Nanobody variants against an AsnC/Lrp ligand-binding domain protein

The target was a transcription regulator AsnC/Lrp ligand binding domain-containing protein from Burkholderiaceae.

Target sequence: MGHGISAIVRIRTTHAQIKQCLSAFDAMPEIVEAHRITGEDCFMVRMVVAEMTQLEMAIDALARFGPVTTSVVLASYPPKTIRGSQP

Starting nanobody, numbered sequentially: QVQLVESGGGLVQAGDSLRLSCAASGRTDSLHLMGWFRQAPGKERERVASILLKNDLTDYADSVKGRFTISRDNAKRTLYLQMNTLKPEDTAVYYCAAIDSLLNLYWGQGTQVTVSS

Folding the sequences together gives this model.
């Protein structure tokens, strides 16, 4: 357990940059999940880092793709499993 | 284990250029993100520039955009910061930083840059 800070980062980018953005996600162990989303943003990713300097560097690595909105996670609550859902 | 050693700092006049180097040694093959930070006396350390090593994606603080360029050589062992059109407010200790694939953060010892008017 060396990872104390989690953040939800939403990235608004252009269609032309989506492939490069996915390549950047693949290159970054800080990103533990990534989702293509609807609305004004194109992606939502969850980042996990040990300290705020690492979060700053990771967010800034993605900022070239467009505006980034970051929400630092204050608390997480247990996920639910939907009964009958596929594995 | 990664060691970072900065060099290239010095005293210059406003308008001059200076290039900083950061030599990385040890298990550098696991590094994925590197950058430059700086700290002026009495101020908090601030990010200057960063680079994602796999695809060379770069980003810069607004205060240095257009004047500074981060780069590295093809062997992935040396990080550079080209600093053009230096201003007195660029005076600081400049630190190299790196993050490996296990999310360990490494810092160099720093190199002093002093820009006189």
């Amino acid at each position: 357990m060396g990872h104390g800070i989690s953040a939800i980062v939403r990235i608004r980018t252009t269609h032309a940059q989506i492939k490069q953005c996915l390549s950047a996600f693949d290159a970054m162990p800080e990103i533990v999940e990534a989702h293509r989303i609807t609305g004004e943003d194109c992606f939502m990713v969850r980042m996990v880092v040990a300290e705020m300097t690492q979060l700053e560097m990771a967010i800034d690595a993605l900022a070239r793709f467009g505006p980034v909105t970051t929400s630092v996670v204050l608390a997480s609550y247990p996920p639910k499993t939907i009964r009958g859902s596929q594995p | 284990q990664v060691q970072l050693v900065e060099s290239g700092g010095g005293l210059v006049q406003a308008g001059d250029s200076l290039r900083l180097s950061c030599a990385a040694s040890g298990r550098t093959d696991s590094l994925h993100l590197m950058g430059w930070f700086r700290q002026a006396p009495g101020k908090e350390r601030e990010r200057v520039a960063s680079i994602l090593l796999k695809n060379d994606l770069t980003d810069y603080a607004d205060s240095v955009k257009g004047r500074f360029t981060i780069s590295r050589d093809n062997a992935k062992r040396t990080l550079y910061l080209q600093m053009n059109t230096l201003k007195p407010e660029d005076t600081a200790v400049y630190y190299c930083a790196a993050i490996d694939s296990l999310l360990n953060l490494y810092w160099g010892q720093g190199t002093q840059v002093t820009v006189s008017s």

No binding was measured for this document; all structures and effects were computed.

1. p.Ile99Asp replaced a CDR3 residue of the binder that lay against target Gln54 and Met57. Seemingly, the variant's predicted affinity was lower than that of the starting design, which remained the incumbent. No reliable pose emerged. A carboxylate was probably a poor neighbour for the nonpolar methionine.

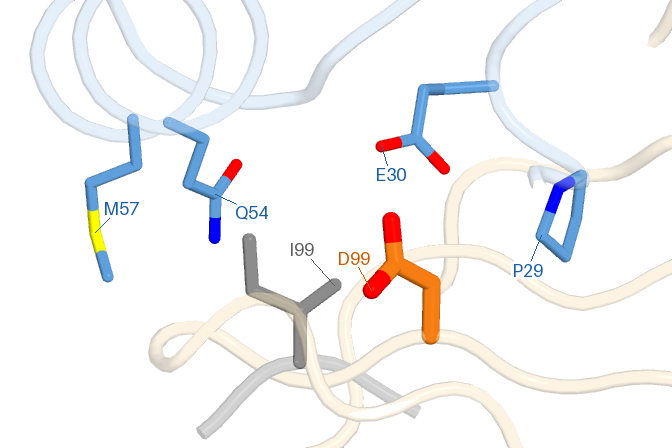
p.Ile99Asp (old side chain gray, new orange) with target Pro29, Glu30, Gln54 and Met57 in blue. In every panel, a dashed line is a polar contact in that particular model; the discussion ignores those that don't recur across predictions.

2. p.His32Lys changed a CDR1 residue that touched the target's Pro29–Glu30 loop and hydrogen-bonded to Glu30. With this replacement, the binder was predicted to bind worse. It could not be placed with confidence. Although lysine complements glutamate in charge, it may have lacked the ring's fit against the loop.

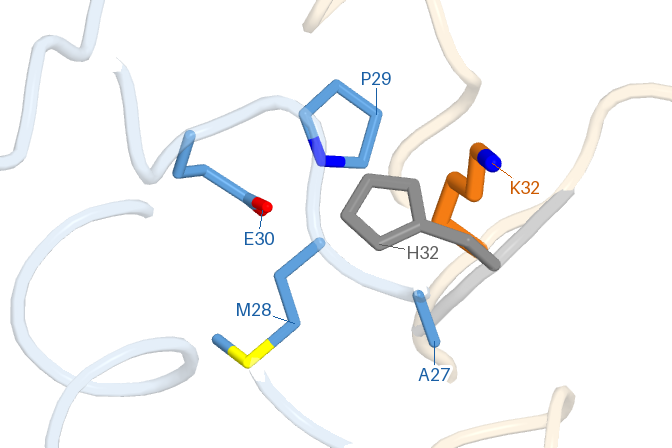
p.His32Lys laid onto the earlier pose, with target Ala27, Met28, Pro29 and Glu30.

3. p.Gly35Tyr added a side chain in CDR1 where glycine only grazed target Met57. The incumbent was expected to remain the better binder. The variant's pose was uncertain, possibly because the ring had no room beside the target helix.

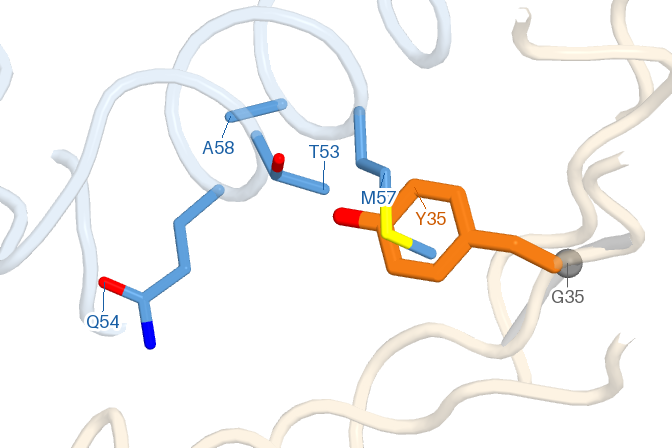
p.Gly35Tyr laid onto the earlier pose, with target Thr53, Gln54, Met57 and Ala58.

4. p.Leu33Glu + p.Ile99Val altered CDR1 and CDR3 residues that both rested on target Met57, the latter also on target Gln54. Predicted affinity was lower than the incumbent's. No dependable pose was found. Either the added charge or the shorter side chain could have disrupted packing around the methionine.

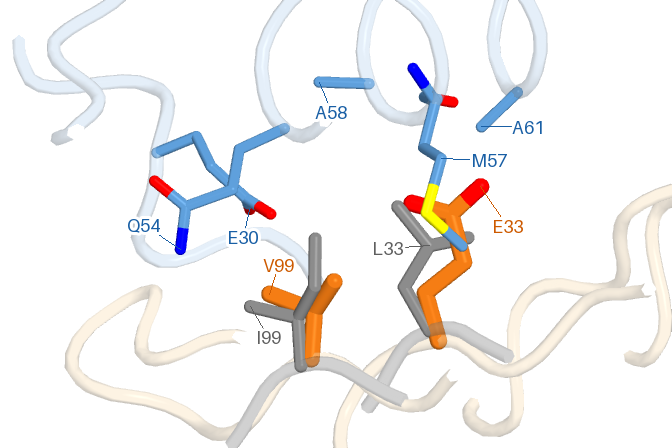
p.Leu33Glu + p.Ile99Val laid onto the earlier pose, with target Glu30, Gln54, Met57 and Ala61.

5. p.Leu33His replaced the same CDR1 leucine against target Met57. The binder was predicted to bind better, and this variant became the incumbent. Histidine kept the contact. Elsewhere, binder Asn55 gained a hydrogen bond to target Ser23, while binder His32 lost its packing against target Glu30. The ring may have suited the methionine while tolerating polar surroundings.

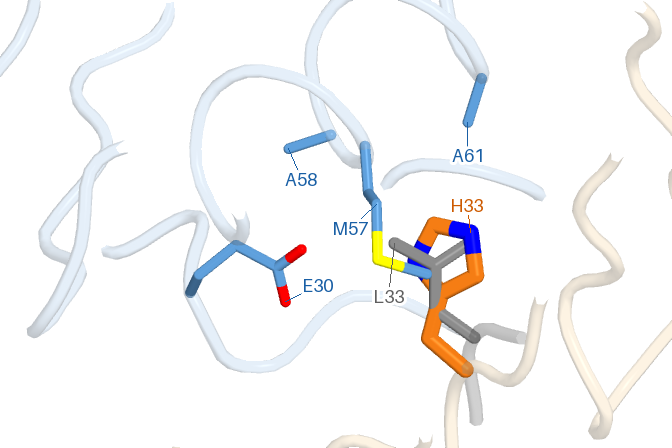
p.Leu33His with target Glu30, Met57, Ala58 and Ala61.

6. p.Lys54Ser shortened a CDR2 residue that formed a salt bridge with target Asp26 and lay against target Ala27. The incumbent was predicted to stay ahead. The variant had no trustworthy pose, probably because serine offered neither the charge nor the reach for that helix.

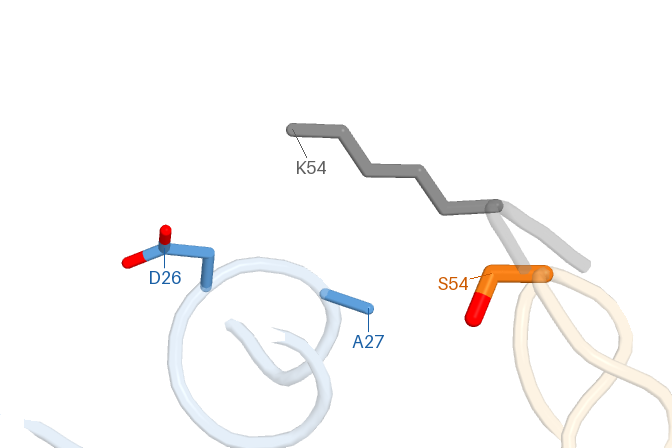
p.Lys54Ser with target Asp26 and Ala27.

7. p.Thr58Val + p.Ser101Asn + p.Leu105Ser spanned CDR2 and CDR3. Binder Thr58 made a backbone hydrogen bond to target Arg64, binder Ser101 brushed target Pro29, and binder Leu105 sat against target Glu51, Thr53 and Gln54. Computed affinity was higher, and the variant became the incumbent. The valine kept the backbone bond, the asparagine settled against the proline, and the serine hydrogen-bonded to target Glu51 and Gln54. A hydroxyl plausibly suited that polar patch, although no replacement was tested separately.

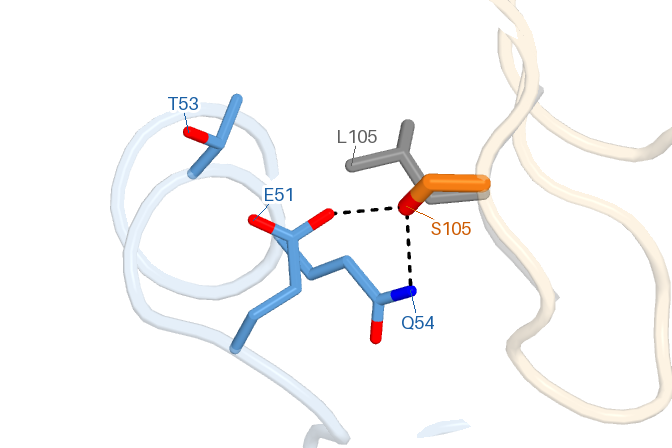
p.Leu105Ser with target Glu51, Thr53 and Gln54.

8. p.Gly35Trp + p.Asn101Phe put aromatic rings at the glycine near target Met57 and the asparagine against target Pro29. The binder was predicted to bind far worse. Its placement was unreliable. Crowding by tryptophan would fit variant 3, but phenylalanine may also have contributed.

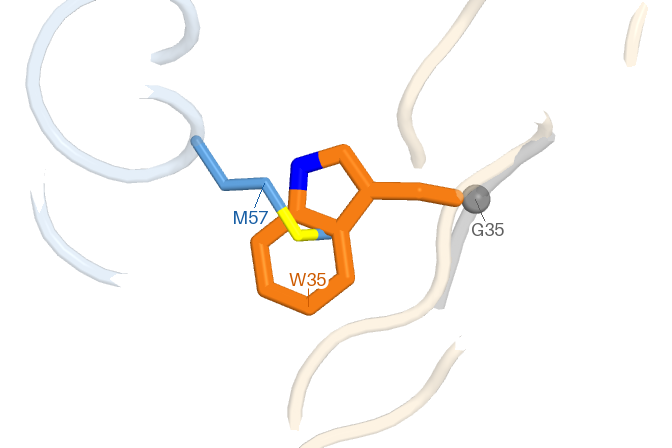
p.Gly35Trp laid onto the earlier pose, with target Met57.

9. p.Leu57Val + p.Asn104Met changed a CDR2 leucine lying on target Arg64 and Phe65 and a CDR3 asparagine skimming target Gln54. The incumbent was modelled as the better binder. Valine retained only the arginine contact, and methionine remained peripheral. The shorter valine probably could not reach the phenylalanine, though the pair's effects were not separated.

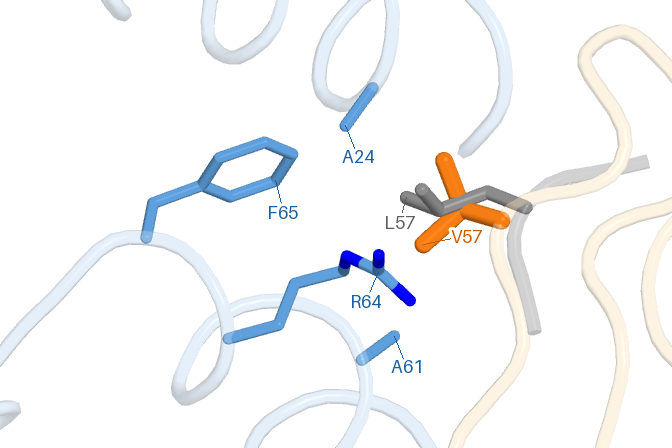
p.Leu57Val with target Ala24, Ala61, Arg64 and Phe65.

10. p.Ser50Tyr + p.Lys54Tyr + p.Asn55Glu reworked CDR2. The serine had grazed target Met57, the lysine paired with target Asp26, and the asparagine lightly touched target Ser23, Ala24 and Ala27. Predicted affinity was far below the incumbent's. No credible pose resulted. Removing the salt bridge, adding an acid near the aspartate and adding bulk were all possible causes.

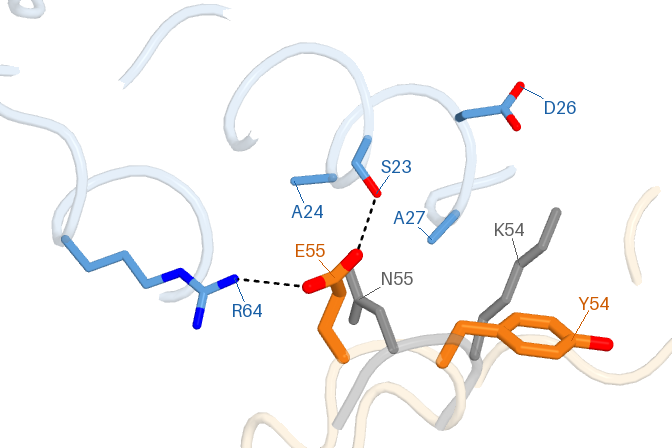
p.Asn55Glu + p.Lys54Tyr with target Ser23, Ala24, Asp26 and Ala27.

11. p.Leu57His replaced the CDR2 leucine against target Arg64 and Phe65. The binder was expected to bind worse. Histidine touched and hydrogen-bonded to the arginine but left the phenylalanine, and binder Val58 lost its backbone bond to target Arg64. The new polar contact apparently did not repay those losses.

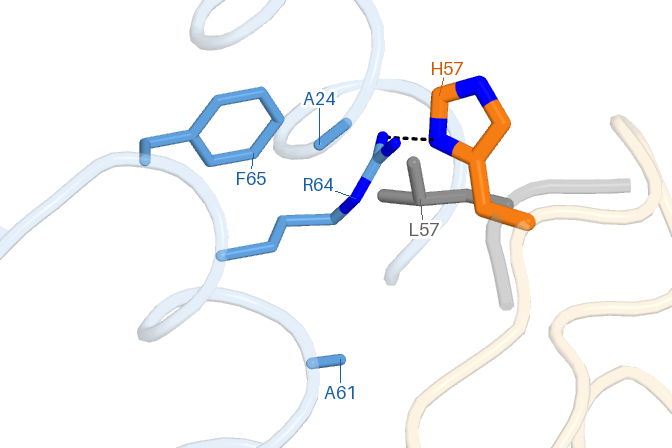
p.Leu57His with target Ala24, Ala61, Arg64 and Phe65.

12. p.Asn55Tyr + p.Asp59Gly changed the CDR2 asparagine near target Ser23, Ala24 and Ala27, and a CDR2 aspartate pressed against the like-charged target Asp60. The variant was predicted to roughly match the incumbent, which was retained. Tyrosine lay against target Ser23 and Ala27, while glycine hardly reached target Asp60. Binder Ser50 gained a hydrogen bond to that aspartate, and binder Leu52 gained contact with target Ala24. These gains may have been offset by the lost side chain at binder position 59.

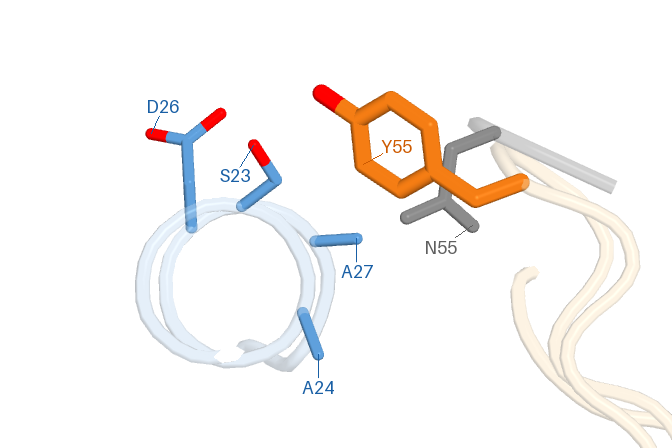
p.Asn55Tyr with target Ser23, Ala24, Asp26 and Ala27.

13. p.Asp59Ser replaced only the binder aspartate facing target Asp60. Computed affinity was far lower than the incumbent's. The pose became uncertain. Removing the like charge was evidently not sufficient, and the contacts did not explain so large a drop.

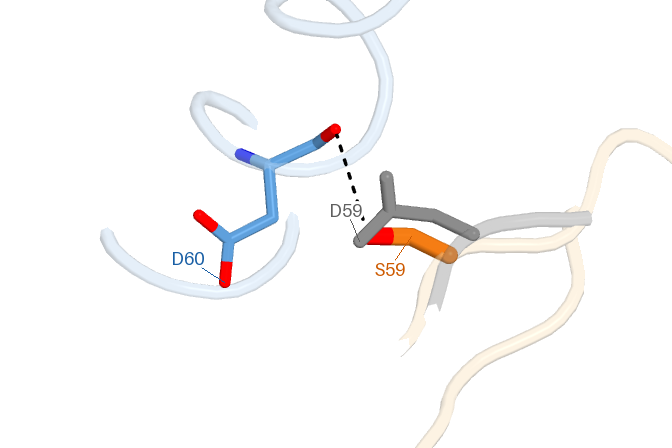
p.Asp59Ser with target Asp60.

14. p.Asn55Leu replaced the CDR2 asparagine that skimmed target Ser23, Ala24 and Ala27. The binder was predicted to bind better, making this the new incumbent. Leucine settled against those residues, although binder Leu52 lost contact with target Ala61 and binder Leu57 with target Phe65. A nonpolar side chain likely suited this alanine-rich helix face.

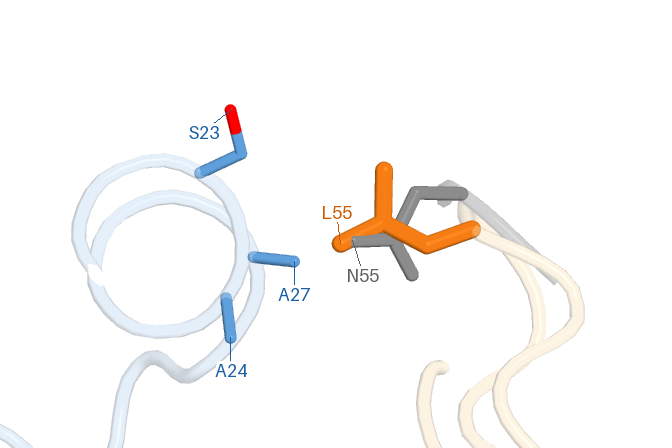
p.Asn55Leu with target Ser23, Ala24 and Ala27.

15. p.Asp59Trp + p.Ser105Thr changed the CDR2 aspartate against target Asp60 and the CDR3 serine bonded to target Glu51 and Gln54. The incumbent was outperformed in the prediction, and the variant succeeded it. Tryptophan lay against the target aspartate, and threonine kept the hydrogen bonds. Binder Arg47 gained a salt bridge to target Glu56, and binder Leu57 gained contact with target Ala61 and Phe65. Removing repulsion while keeping contact may have helped, but neither replacement was isolated.

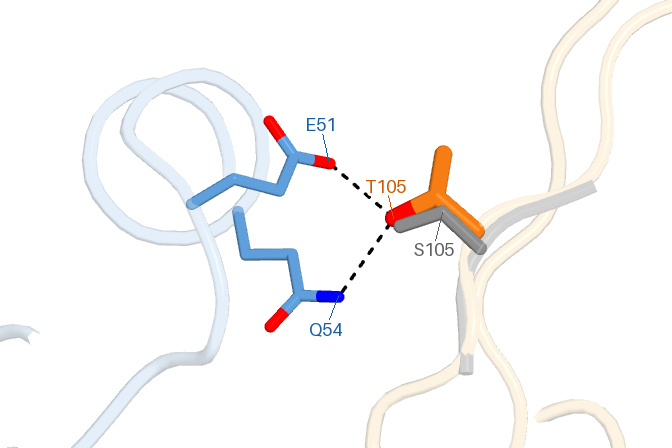
p.Ser105Thr with target Glu51 and Gln54.

16. p.Leu52Arg put a charge in CDR2 where leucine rested on target Ala24, Ala27 and Met28. Predicted affinity was far lower than the incumbent's. Arginine touched target Met28 and Ala61 and formed a salt bridge with target Glu30, but binder His32 lost its hydrogen bond to that glutamate. Binder Arg47 shifted its packing from target Glu56 and Asp60 to Met57, and binder Trp59 hydrogen-bonded to target Asp60. Arginine probably fitted the nonpolar patch poorly and disturbed its neighbours.

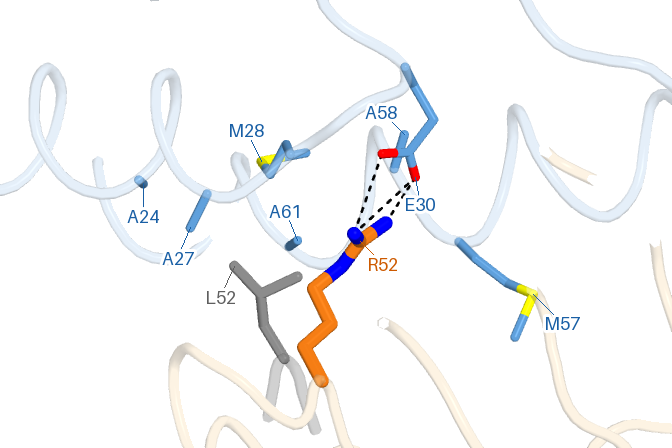
p.Leu52Arg with target Ala24, Ala27, Met28, Glu30 and Ala61.

17. p.Leu55Asn + p.Trp59Tyr changed the CDR2 leucine on target Ser23, Ala24 and Ala27 and the tryptophan on target Asp60. The binder was predicted to bind worse. Asparagine again made only slight contact, tyrosine stayed against the aspartate, and binder Leu52 regained target Ala61. Given variant 14, losing the leucine was the likelier cause.

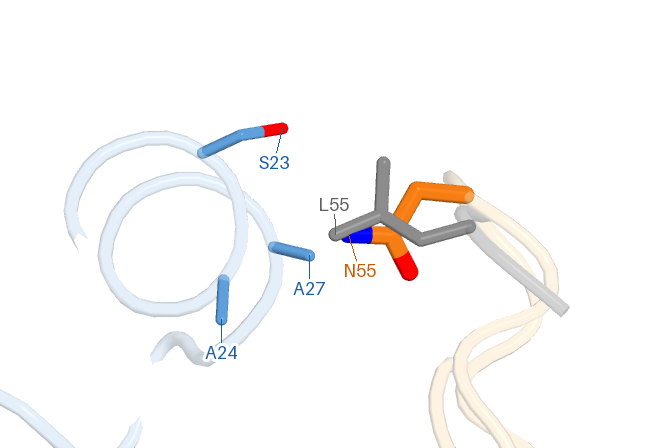
p.Leu55Asn with target Ser23, Ala24 and Ala27.

18. p.Gly35Phe replaced the CDR1 glycine beside target Met57. The incumbent was expected to be much the better binder. Phenylalanine reached the methionine, but binder His33 lost it. Binder Leu57 also lost target Ala61, and binder Trp107 lost target Thr53. The ring appeared to wedge the surfaces apart.

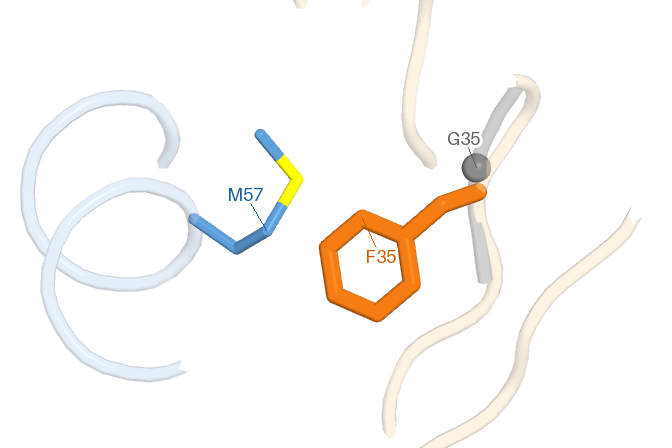
p.Gly35Phe with target Met57.

19. p.Gly35Leu + p.Asn104Val changed that glycine and the CDR3 asparagine skimming target Gln54. Computed affinity fell far below the incumbent's. Leucine and binder Arg47 met target Met57, while valine made no steady contact. Binder Phe37 lost the methionine, binder Arg47 lost its packing on target Asp60, and the hydrogen bond to target Glu30 passed from binder His32 to His33. Crowding at position 35 was again plausible, though not isolated.

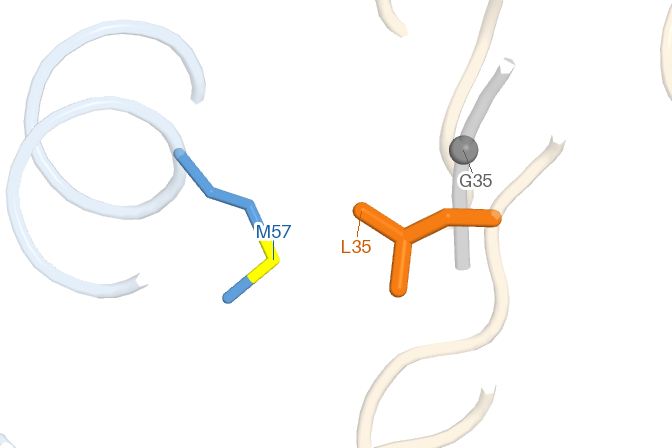
p.Gly35Leu with target Met57.

Variant 15 was the best overall, with a confidently modelled interface and far better predicted binding than the start. It carried p.Leu33His + p.Asn55Leu + p.Thr58Val + p.Asp59Trp + p.Ser101Asn + p.Leu105Thr.

Final sequence: QVQLVESGGGLVQAGDSLRLSCAASGRTDSLHHMGWFRQAPGKERERVASILLKLDLVWYADSVKGRFTISRDNAKRTLYLQMNTLKPEDTAVYYCAAIDNLLNTYWGQGTQVTVSS

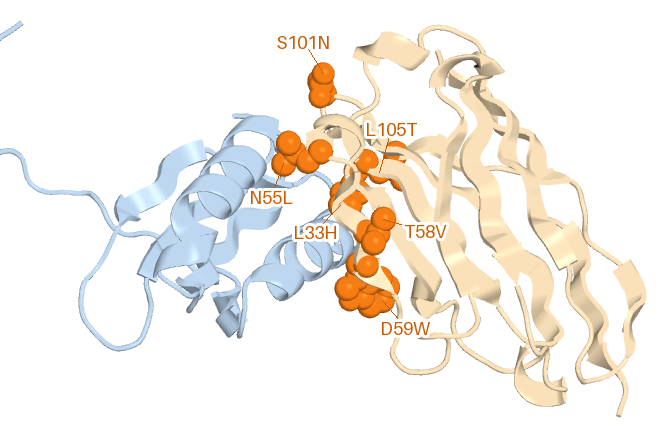
The final complex, with the target pale blue, the binder pale orange and side chains differing from the start as orange spheres.

The predictions favored uncharged packing around target Thr53, Gln54 and Met57, supplied by binder His33, Ile99 and framework Phe37 and Trp107, with glycine left at binder position 35. They favored leucines at binder positions 52 and 55 against the target's Ser23–Met28 stretch, and at 57 against target Ala61, Arg64 and Phe65.

The favored polar pairings were binder Lys54 with target Asp26, binder Arg47 with target Glu56 and Asp60, and binder His32 with target Glu30. The backbone of binder Leu103 also bonded to target Gln54. A small hydroxyl side chain at binder 105, facing target Glu51 and Gln54, and tryptophan at binder 59, facing target Asp60, appeared only in combined replacements and were less certain preferences.

The predictions disfavored bulk at binder position 35, acids beside target Met57, lysine at binder 32, serine at binder 59 and loss of binder Lys54. They also disfavored trading the leucines at binder 52 or 57 for polar residues, even when a new salt bridge or hydrogen bond formed.